# Antibody Fv variants against a bacterial DUF4279 protein

The binder covers a surface of a bacterial DUF4279 domain-containing protein made up of β-strands and neighbouring loops, where aromatic and aliphatic side chains lie among acidic ones. All structures and outcomes here come from prediction rather than measurement.

Target sequence: MRPVPATTTFLNLDLEIRSPHQLSGLVRALAPGAFALHEEPHFACLELSSWPTCVEPALMDFVGLIHALPEGARAAWDGCTQRRFDIGIQAGPEPASCVFKVPDVVVRQLASVGAELAFTVYAPEVTAR

Starting antibody Fv: VH: QVQLQESGPGLVKPSETLSLTCTVSGFSVSGADLHWVRQAPGKGLEWLGVITRSGDTTYNTPFTSRLTISVDTSKNQFSLKLSSVTAADTAVYYCARYMPHQLDHWGQGTLVTVSS VL: EIVLTQSPDFQSVTPKEKVTITCRASQSVSRVLHWYQQKPDQSPKLLIKHASRLLSGIPSRFSGSGSGTDFTLTINSLEAEDAATYYCQQIFSYPLTFGQGTKLEIK

The predicted pose of the binder on its target:
């Protein structure tokens, strides 16, 4: 039970991965910089252990964890059938527009790890009166 | 405003099917993982199952043969059917939402009594 | 299946005292453990997510800690309104599971 933000807000960045192979090794290799929110043998959802407040640093930090993976874990990453960064945004009534930037350097970094980018935008909630 | 509300018969006879609907507002059922949880009188919370936003279902082990969770996106609802009920299925039933980036939301709960 | 075991099952406590409730998981749940408060005839209310993240609107006397298998909910100065049943929950993997609950009463 928490209030709906009055302004459009970045919530967090989730990494979703799917693989025909077991993911537990890859998930552990991303610790402690990231932690699994949910883990099944062939699917995991992770967030950064830090609490980033901006899209750009969040993406760069996460991609940095991927680049730092040991060889075997990097192979497991490369073998995933889904590698998706999902940016969570809560739309609010204000401001009239809100810009979330993903600069060209970040786009190149996402491509270098073979990850797709998704935005999950939650519609503004109607206040009951 | 995000709301979940359970509805269905408050009384179900043994051996029949318990059928509940969760009507949601403030979000789309297609964008969330949707759960059912129950609580027998005086007892703890028991997770029944989930239908994910991809349409996959997972049921708690004791319920795999009796439980069906489904979604009706046109009505923005999801439902629970529990077959072959007994008095042990008497409980308050809650629907709940989990979102990838958001907090959990729970319905108010509805008591279902299984009695002959 | 990950079994969550809470301790104690029941505790009668004096206002202003510090209360500690523990939750032990049968295997690691990372830090994906939630704490709920449930008052009679109410739905459970999420207090803390991911072991230590206090939700907006929850009094600061509540705190959580832990990772892996051992988790703690602390109420630093108990108030009368805190009399309730508290549950831990893991959402790390299916099936999702709850602890058996800890009932706190004021006495």
């Amino acid at each position: 039970m928490r209030p709906v933000p009055a302004t459009t807000t970045f919530l967090n960045l989730d990494l979703e991965i799917r693989s025909p192979h077991q993911l537990s090794g890859l998930v552990r290799a991303l610790a402690p910089g990231a932690f699994a929110l949910h883990e099944e043998p062939h699917f995991a959802c992770l967030e950064l252990s830090s609490w980033p407040t901006c899209v750009e640093p969040a993406l760069m930090d996460f991609v940095g964890l991927i680049h730092a993976l040991p060889e075997g874990a990097r192979a497991a990453w490369d073998g995933c059938t889904q590698r998706r960064f999902d940016i969570g945004i809560q739309a609010g009534p204000e401001p009239a527009s809100c810009v979330f930037k993903v600069p060209d350097v970040v786009v190149r970094q996402l491509a270098s790890v073979g990850a797709e980018l998704a935005f999950t935008v939650y519609a503004p909630e109607v206040t009951a009166r | 405003q995000v709301q979940l509300q359970e509805s269905g018969p408050g009384l179900v006879k043994p051996s029949e099917t318990l059928s509940l609907t969760c009507t949601v507002s403030g979000f789309s059922v297609s964008g969330a993982d949707l759960h059912w949880v129950r609580q027998a009188p005086g007892k703890g919370l028991e997770w029944l199952g989930v239908i994910t936003r991809s349409g996959d279902t997972t049921y708690n082990t004791p319920f795999t043969s009796r439980l069906t969770i489904s979604v009706d996106t046109s009505k923005n609802q999801f439902s629970l059917k529990l077959s072959s009920v007994t008095a042990a299925d008497t409980a308050v039933y809650y629907c709940a939402r989990y979102m990838p980036h958001q907090l959990d939301h729970w319905g108010q709960g509805t008591l279902v009594t299984v009695s002959s | 299946e990950i079994v969550l075991t809470q301790s104690p099952d029941f505790q009668s406590v004096t206002p202003k005292e510090k209360v500690t409730i523990t939750c032990r998981a049968s295997q690691s749940v990372s830090r994906v453990l939630h704490w709920y408060q449930q008052k009679p005839d109410q739905s459970p209310k999420l207090l803390i997510k991911h072991a230590s993240r206090l939700l907006s609107g929850i009094p600061s006397r509540f705190s959580g800690s832990g990772s892996g298998t051992d988790f703690t909910l602390t109420i630093n100065s108990l108030e009368a309104e805190d009399a309730a049943t508290y549950y831990c929950q893991q959402i790390f993997s299916y099936p999702l599971t709850f602890g058996q609950g800890t009932k706190l009463e004021i006495k």

Numbering is sequential along each chain, not by an antibody scheme. Each mutant is made from and compared with the reference, the best design up to that point.

## CDR-H3 and CDR-L3 over the strands

In the heavy-chain H101P mutant, the binder's predicted hold on the target is far weaker. Heavy-chain His101, in CDR-H3, rests against target Asp14, whereas the proline mutant cannot be placed on the target with confidence. Proline removes the imidazole and the backbone NH and restricts the loop's shape, any of which could be responsible. The starting design remains the reference.

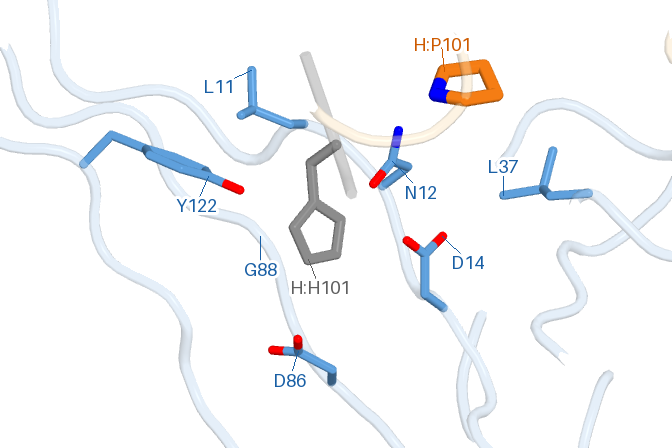
Heavy-chain H101P laid onto the earlier pose near target Asn12, Asp14 and Tyr122, with the old side chain gray, the new one orange and target residues blue. Dashes in these pictures mark polar contacts in a single prediction; the text counts only contacts that most of the models share.

With heavy-chain L103Y, binding is expected to stay about level with the reference. The CDR-H3 leucine has no lasting contact with the target, while the longer tyrosine reaches target Arg2. Heavy-chain His101 also gains hydrogen bonds to target Tyr122 and the backbone of target Asp86 and Gly88. These additions bring no clear benefit, and the substitution is not kept.

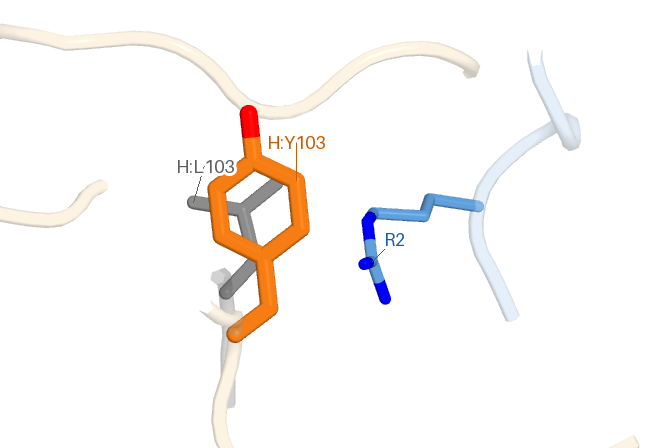
Heavy-chain L103Y beside target Arg2.

Consider heavy-chain M99F with light-chain I91L. The pair helps predicted binding and becomes the reference. In CDR-H3, phenylalanine lies against target Tyr122 as methionine does, and its rigid ring may suit that aromatic partner better. In CDR-L3, the isoleucine's backbone hydrogen bond to target His38 gives way to a glancing contact between leucine and target Leu37.

The binder also shifts on the target. Heavy-chain His101 gains a hydrogen bond to target Glu47, light-chain Ser30 gains one to the backbone of target Ala36, and light-chain Phe92 meets target Leu37. In exchange, light-chain Phe92 loses its backbone bond with target Glu39, and light-chain Tyr94 leaves target His38 and Glu40. The gain cannot be assigned to either substitution alone.

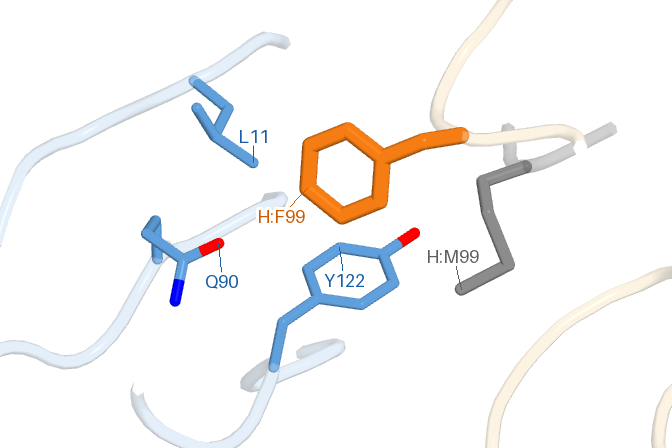
Heavy-chain M99F with target Leu11, Gln90 and Tyr122.

Carrying heavy-chain P100V, the binder is greatly improved in predicted binding. Both residues sit against target Tyr122 in this comparison, so the contacts do not explain the gain. Replacing proline restores a backbone NH and relaxes a constraint on CDR-H3, which may let the loop settle better on the strands. The valine is carried forward.

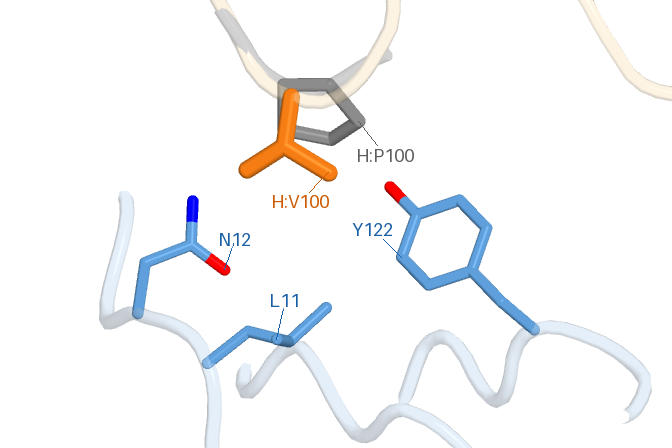
Heavy-chain P100V with target Leu11, Asn12 and Tyr122.

In the light-chain L96W mutant, the modelled hold on the target is stronger. Neither residue at this CDR-L3 position keeps a contact with the target, so the effect is presumably indirect. This part of an Fv usually lies where the two variable domains meet, and a larger ring there might support the binding loops. The tryptophan joins the reference.

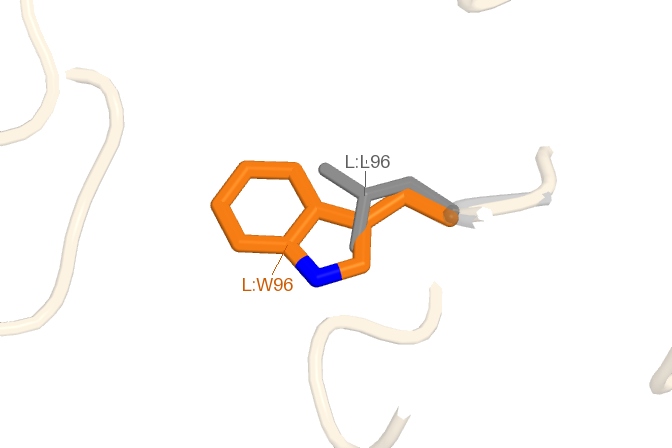
Light-chain L96W, with no target residue near enough to be drawn.

## The light chain at target Phe35 and Trp51

With light-chain R53I, binding is expected to fall far below that of the reference. Both side chains at this CDR-L2 position lean on target Trp51, and in the mutant light-chain Lys49 does too, so no lost contact accounts for the drop. Arginine can lay its flat, charged end over an indole ring, an interaction that a short, branched hydrocarbon probably cannot replace. The arginine stays.

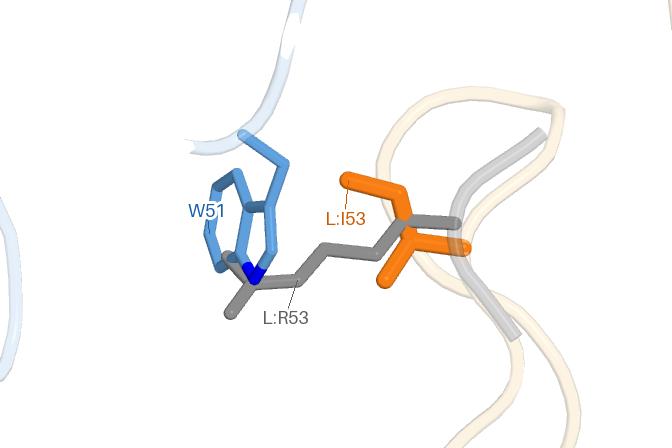
Light-chain R53I beside target Trp51.

Take light-chain R31Q/F92K. It hurts predicted binding badly and is set aside. In CDR-L1, glutamine keeps the arginine's contact with target Phe35 and adds a hydrogen bond to target Ser49. In CDR-L3, lysine forms a salt bridge with target Glu39 but gives up the phenylalanine's spread across target Ala36, Leu37, His38 and Glu39. The hydrogen bonds from light-chain Ser30 to target Ala36 and from heavy-chain Gly26 to target Val126 also disappear. A charge pair may be poor compensation for broad aromatic packing, though neither substitution is tested alone.

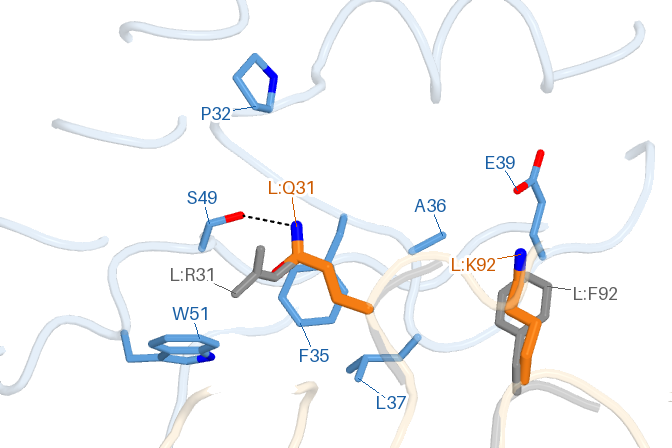
Light-chain R31Q/F92K with target Phe35, Ala36, Leu37, Glu39 and Ser49.

## CDR-H1, CDR-L2 and the target's C-terminal tail

Carrying heavy-chain G26T and light-chain H50A, the binder is impaired in predicted binding. In CDR-H1, threonine preserves the glycine's backbone hydrogen bond with target Val126. In CDR-L2, histidine spans target Phe35 and Leu37, while alanine reaches only the former. Heavy-chain Val2 also loses target Glu125, although heavy-chain Phe99 picks up target Leu11. Thinner cover of the hydrophobic patch or a disturbance at the tail could explain the decline, and neither substitution is kept.

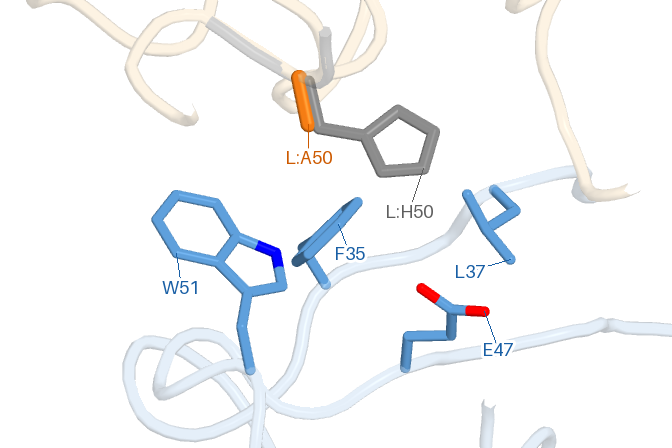
Light-chain H50A with target Phe35, Leu37, Glu47 and Trp51.

In the heavy-chain G26R mutant, the computed hold on the target is essentially unchanged. The backbone bond with target Val126 is replaced by packing against target Thr127 and Ala128, and light-chain Ser52 comes up against target Trp51. This looks like an even trade at the edge of the site, and the reference keeps its glycine.

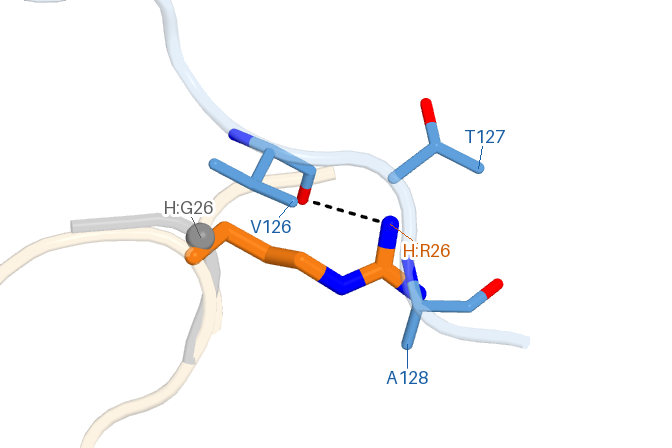
Heavy-chain G26R along target Val126, Thr127 and Ala128.

## The base and flank of CDR-H3

With heavy-chain R97K/F99L, binding is expected to decrease relative to the reference. The arginine forms a salt bridge with target Glu125, which the lysine only grazes despite having the same charge. Leucine stays on target Tyr122 in place of phenylalanine, and heavy-chain His101 loses its packing against target Asp14. The shorter reach of lysine, the missing ring or both may be responsible. The pair is dropped.

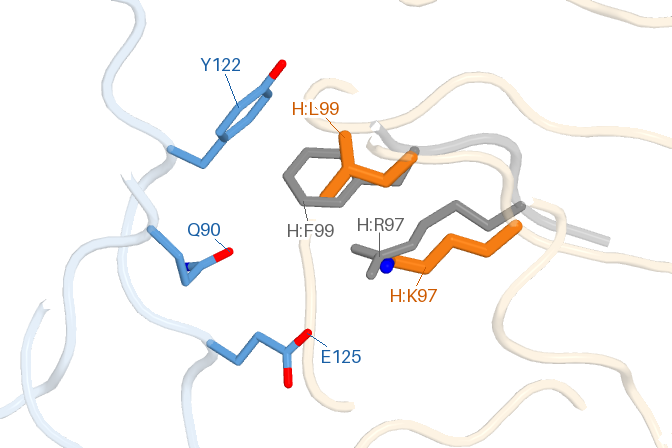
Heavy-chain R97K/F99L with target Gln90, Tyr122 and Glu125.

Next is heavy-chain F99M/D104E. It sharply reduces predicted binding and is not adopted. Methionine still meets target Tyr122, and glutamate brushes target Arg2 where aspartate has no regular partner. The larger change is at heavy-chain His101, which loses its packing with target Asp14 and Leu37 and its hydrogen bond to target Glu47, lying instead against target Leu11, Asn12 and Gly88. Seemingly mild substitutions may thus do harm by repositioning another residue in the loop.

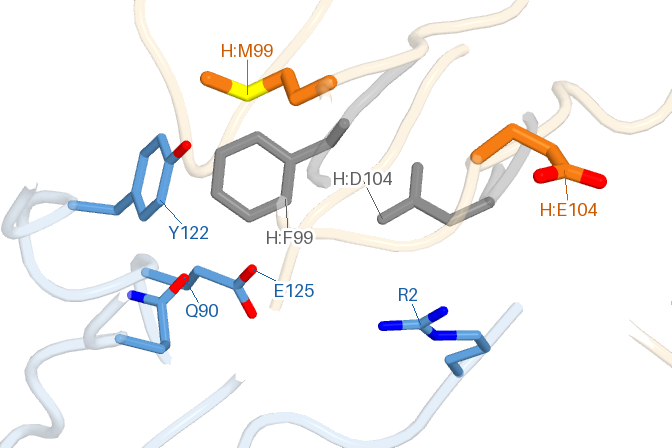
Heavy-chain F99M/D104E with target Arg2, Gln90, Tyr122 and Glu125.

Carrying heavy-chain H105E, the binder is about unchanged in predicted binding. The histidine makes no consistent target contact, whereas glutamate lies against target Arg2, forms a salt bridge with it and hydrogen-bonds to its backbone. Heavy-chain Asp104 pairs with the same arginine, which now also sits close to the like-charged heavy-chain Arg97. That repulsion, or the cost of taking charged groups out of water, may cancel the gain. The reference stands.

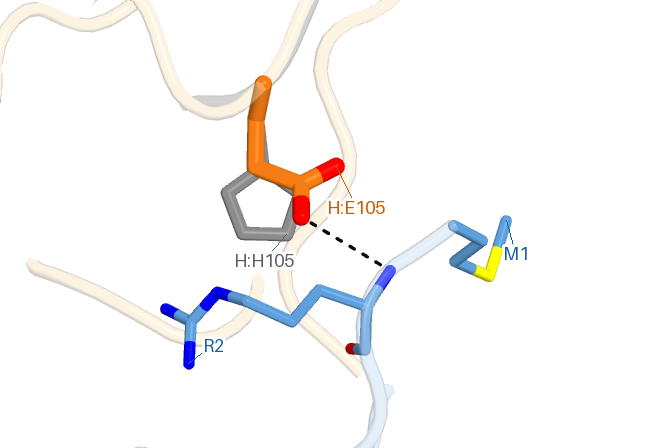
Heavy-chain H105E beside target Met1 and Arg2.

## The CDR-H3 tip and CDR-L1

In the mutant combining heavy-chain H101D with light-chain S30L, the predicted hold on the target is far weaker. In the reference, the histidine hydrogen-bonds to target Asn12, Asp14 and Glu47 and touches target Leu37, while the serine bonds to the backbone of target Ala36. The mutant has no reliable placement, so its contacts cannot be read. An aspartate facing two acidic residues would probably be repelled, but the leucine may contribute as well. Neither is kept.

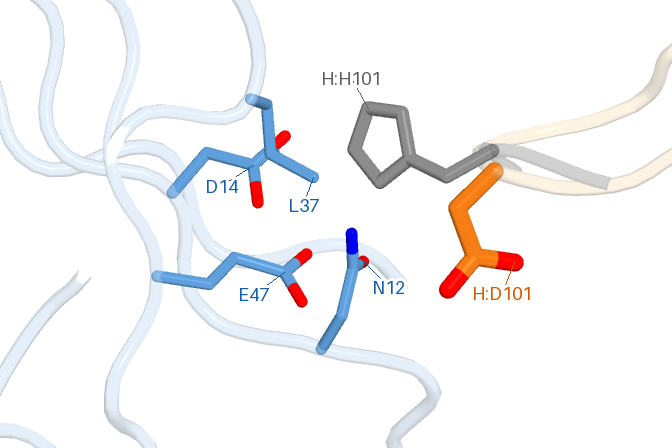
Heavy-chain H101D laid onto the earlier pose, with target Asn12, Asp14, Leu37 and Glu47.

With light-chain S30V alone, binding is expected to drop far below the reference. Valine has no hydroxyl to offer the backbone of target Ala36 and only skims that residue and target Phe35. Light-chain Phe92 also loses target Leu37 and His38. The serine's hydrogen bond may therefore help seat the light chain along this strand, a role that leucine could not fill either. The serine is retained.

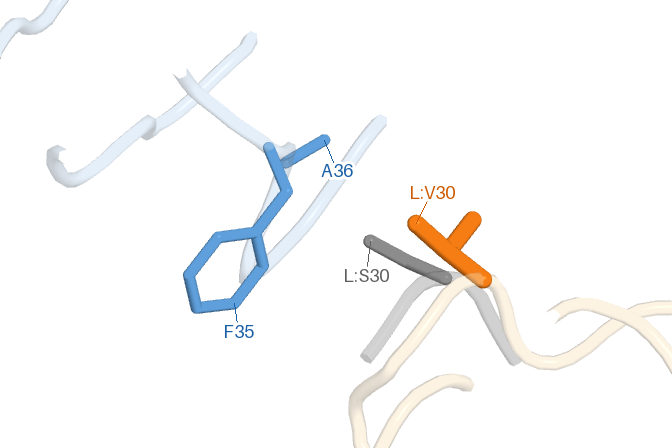
Light-chain S30V beside target Phe35 and Ala36.

Consider heavy-chain V100Y. It leaves predicted binding about where it is. Tyrosine keeps the valine's contacts with target Leu11 and Asn12, extends to target Gly88 and Tyr122, and hydrogen-bonds to the backbone of target Asn12, while heavy-chain His101 loses its own bond to that residue. That such different side chains fare alike suggests that avoiding proline matters more here than size. The valine stays.

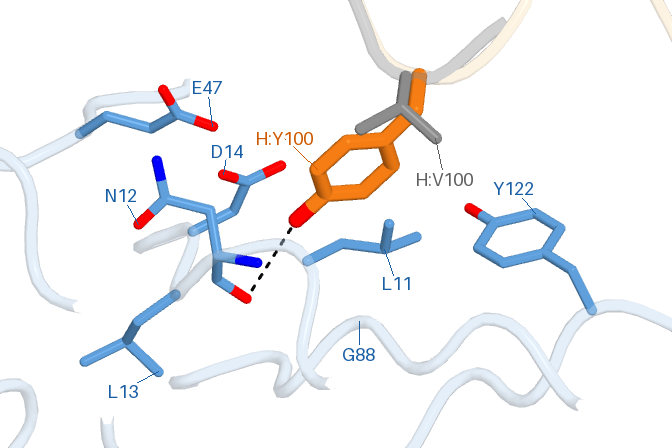
Heavy-chain V100Y with target Leu11, Asn12, Gly88 and Tyr122.

## The whole interface

The best design of the series carries heavy-chain M99F/P100V and light-chain I91L/L96W. It is predicted to bind far better than the starting Fv, and its interface is modelled with confidence.

Final sequence: VH: QVQLQESGPGLVKPSETLSLTCTVSGFSVSGADLHWVRQAPGKGLEWLGVITRSGDTTYNTPFTSRLTISVDTSKNQFSLKLSSVTAADTAVYYCARYFVHQLDHWGQGTLVTVSS VL: EIVLTQSPDFQSVTPKEKVTITCRASQSVSRVLHWYQQKPDQSPKLLIKHASRLLSGIPSRFSGSGSGTDFTLTINSLEAEDAATYYCQQLFSYPWTFGQGTKLEIK

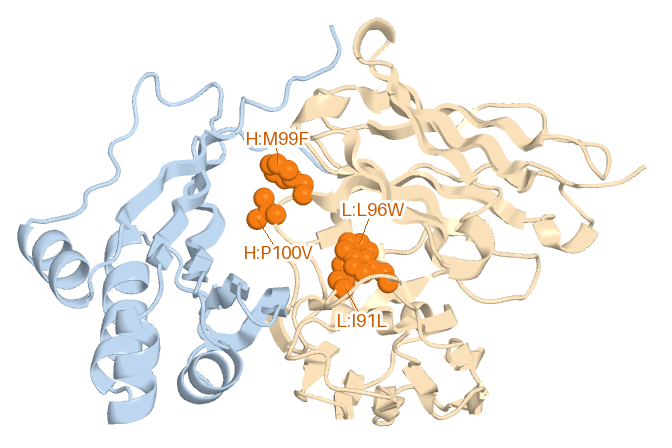
The whole final complex, with the target pale blue, the binder pale orange and side chains that differ from the start as orange spheres.

On the heavy chain, the predictions favor histidine at position 101, where it can hydrogen-bond to target Asn12, Asp14 and Glu47. Beside it, they accept valine or tyrosine at position 100, over target Leu11 and Asn12. They also favor heavy-chain Phe99 against target Tyr122 and heavy-chain Arg97 paired with target Glu125, though both preferences rest on double mutants. Target Val126 is held through the backbone of heavy-chain Gln1 and Gly26, and arginine is tolerated in place of that glycine.

On the light chain, the predictions favor a small hydrogen-bonding serine at position 30, arginine at 53 against target Trp51, and tryptophan at 96 behind the contact surface. Double mutants also suggest keeping the rings of light-chain His50 and Phe92, which between them cover the target strand from Phe35 to Glu39.

The substitutions to avoid are proline at heavy-chain 100 or 101, branched aliphatic residues at light-chain 30 or 53, and probably an acid at heavy-chain 101. Extra contacts with target Arg2 bring no clear predicted gain, so the priority is to keep the CDR-H3 tip and the light-chain loops seated on the strands.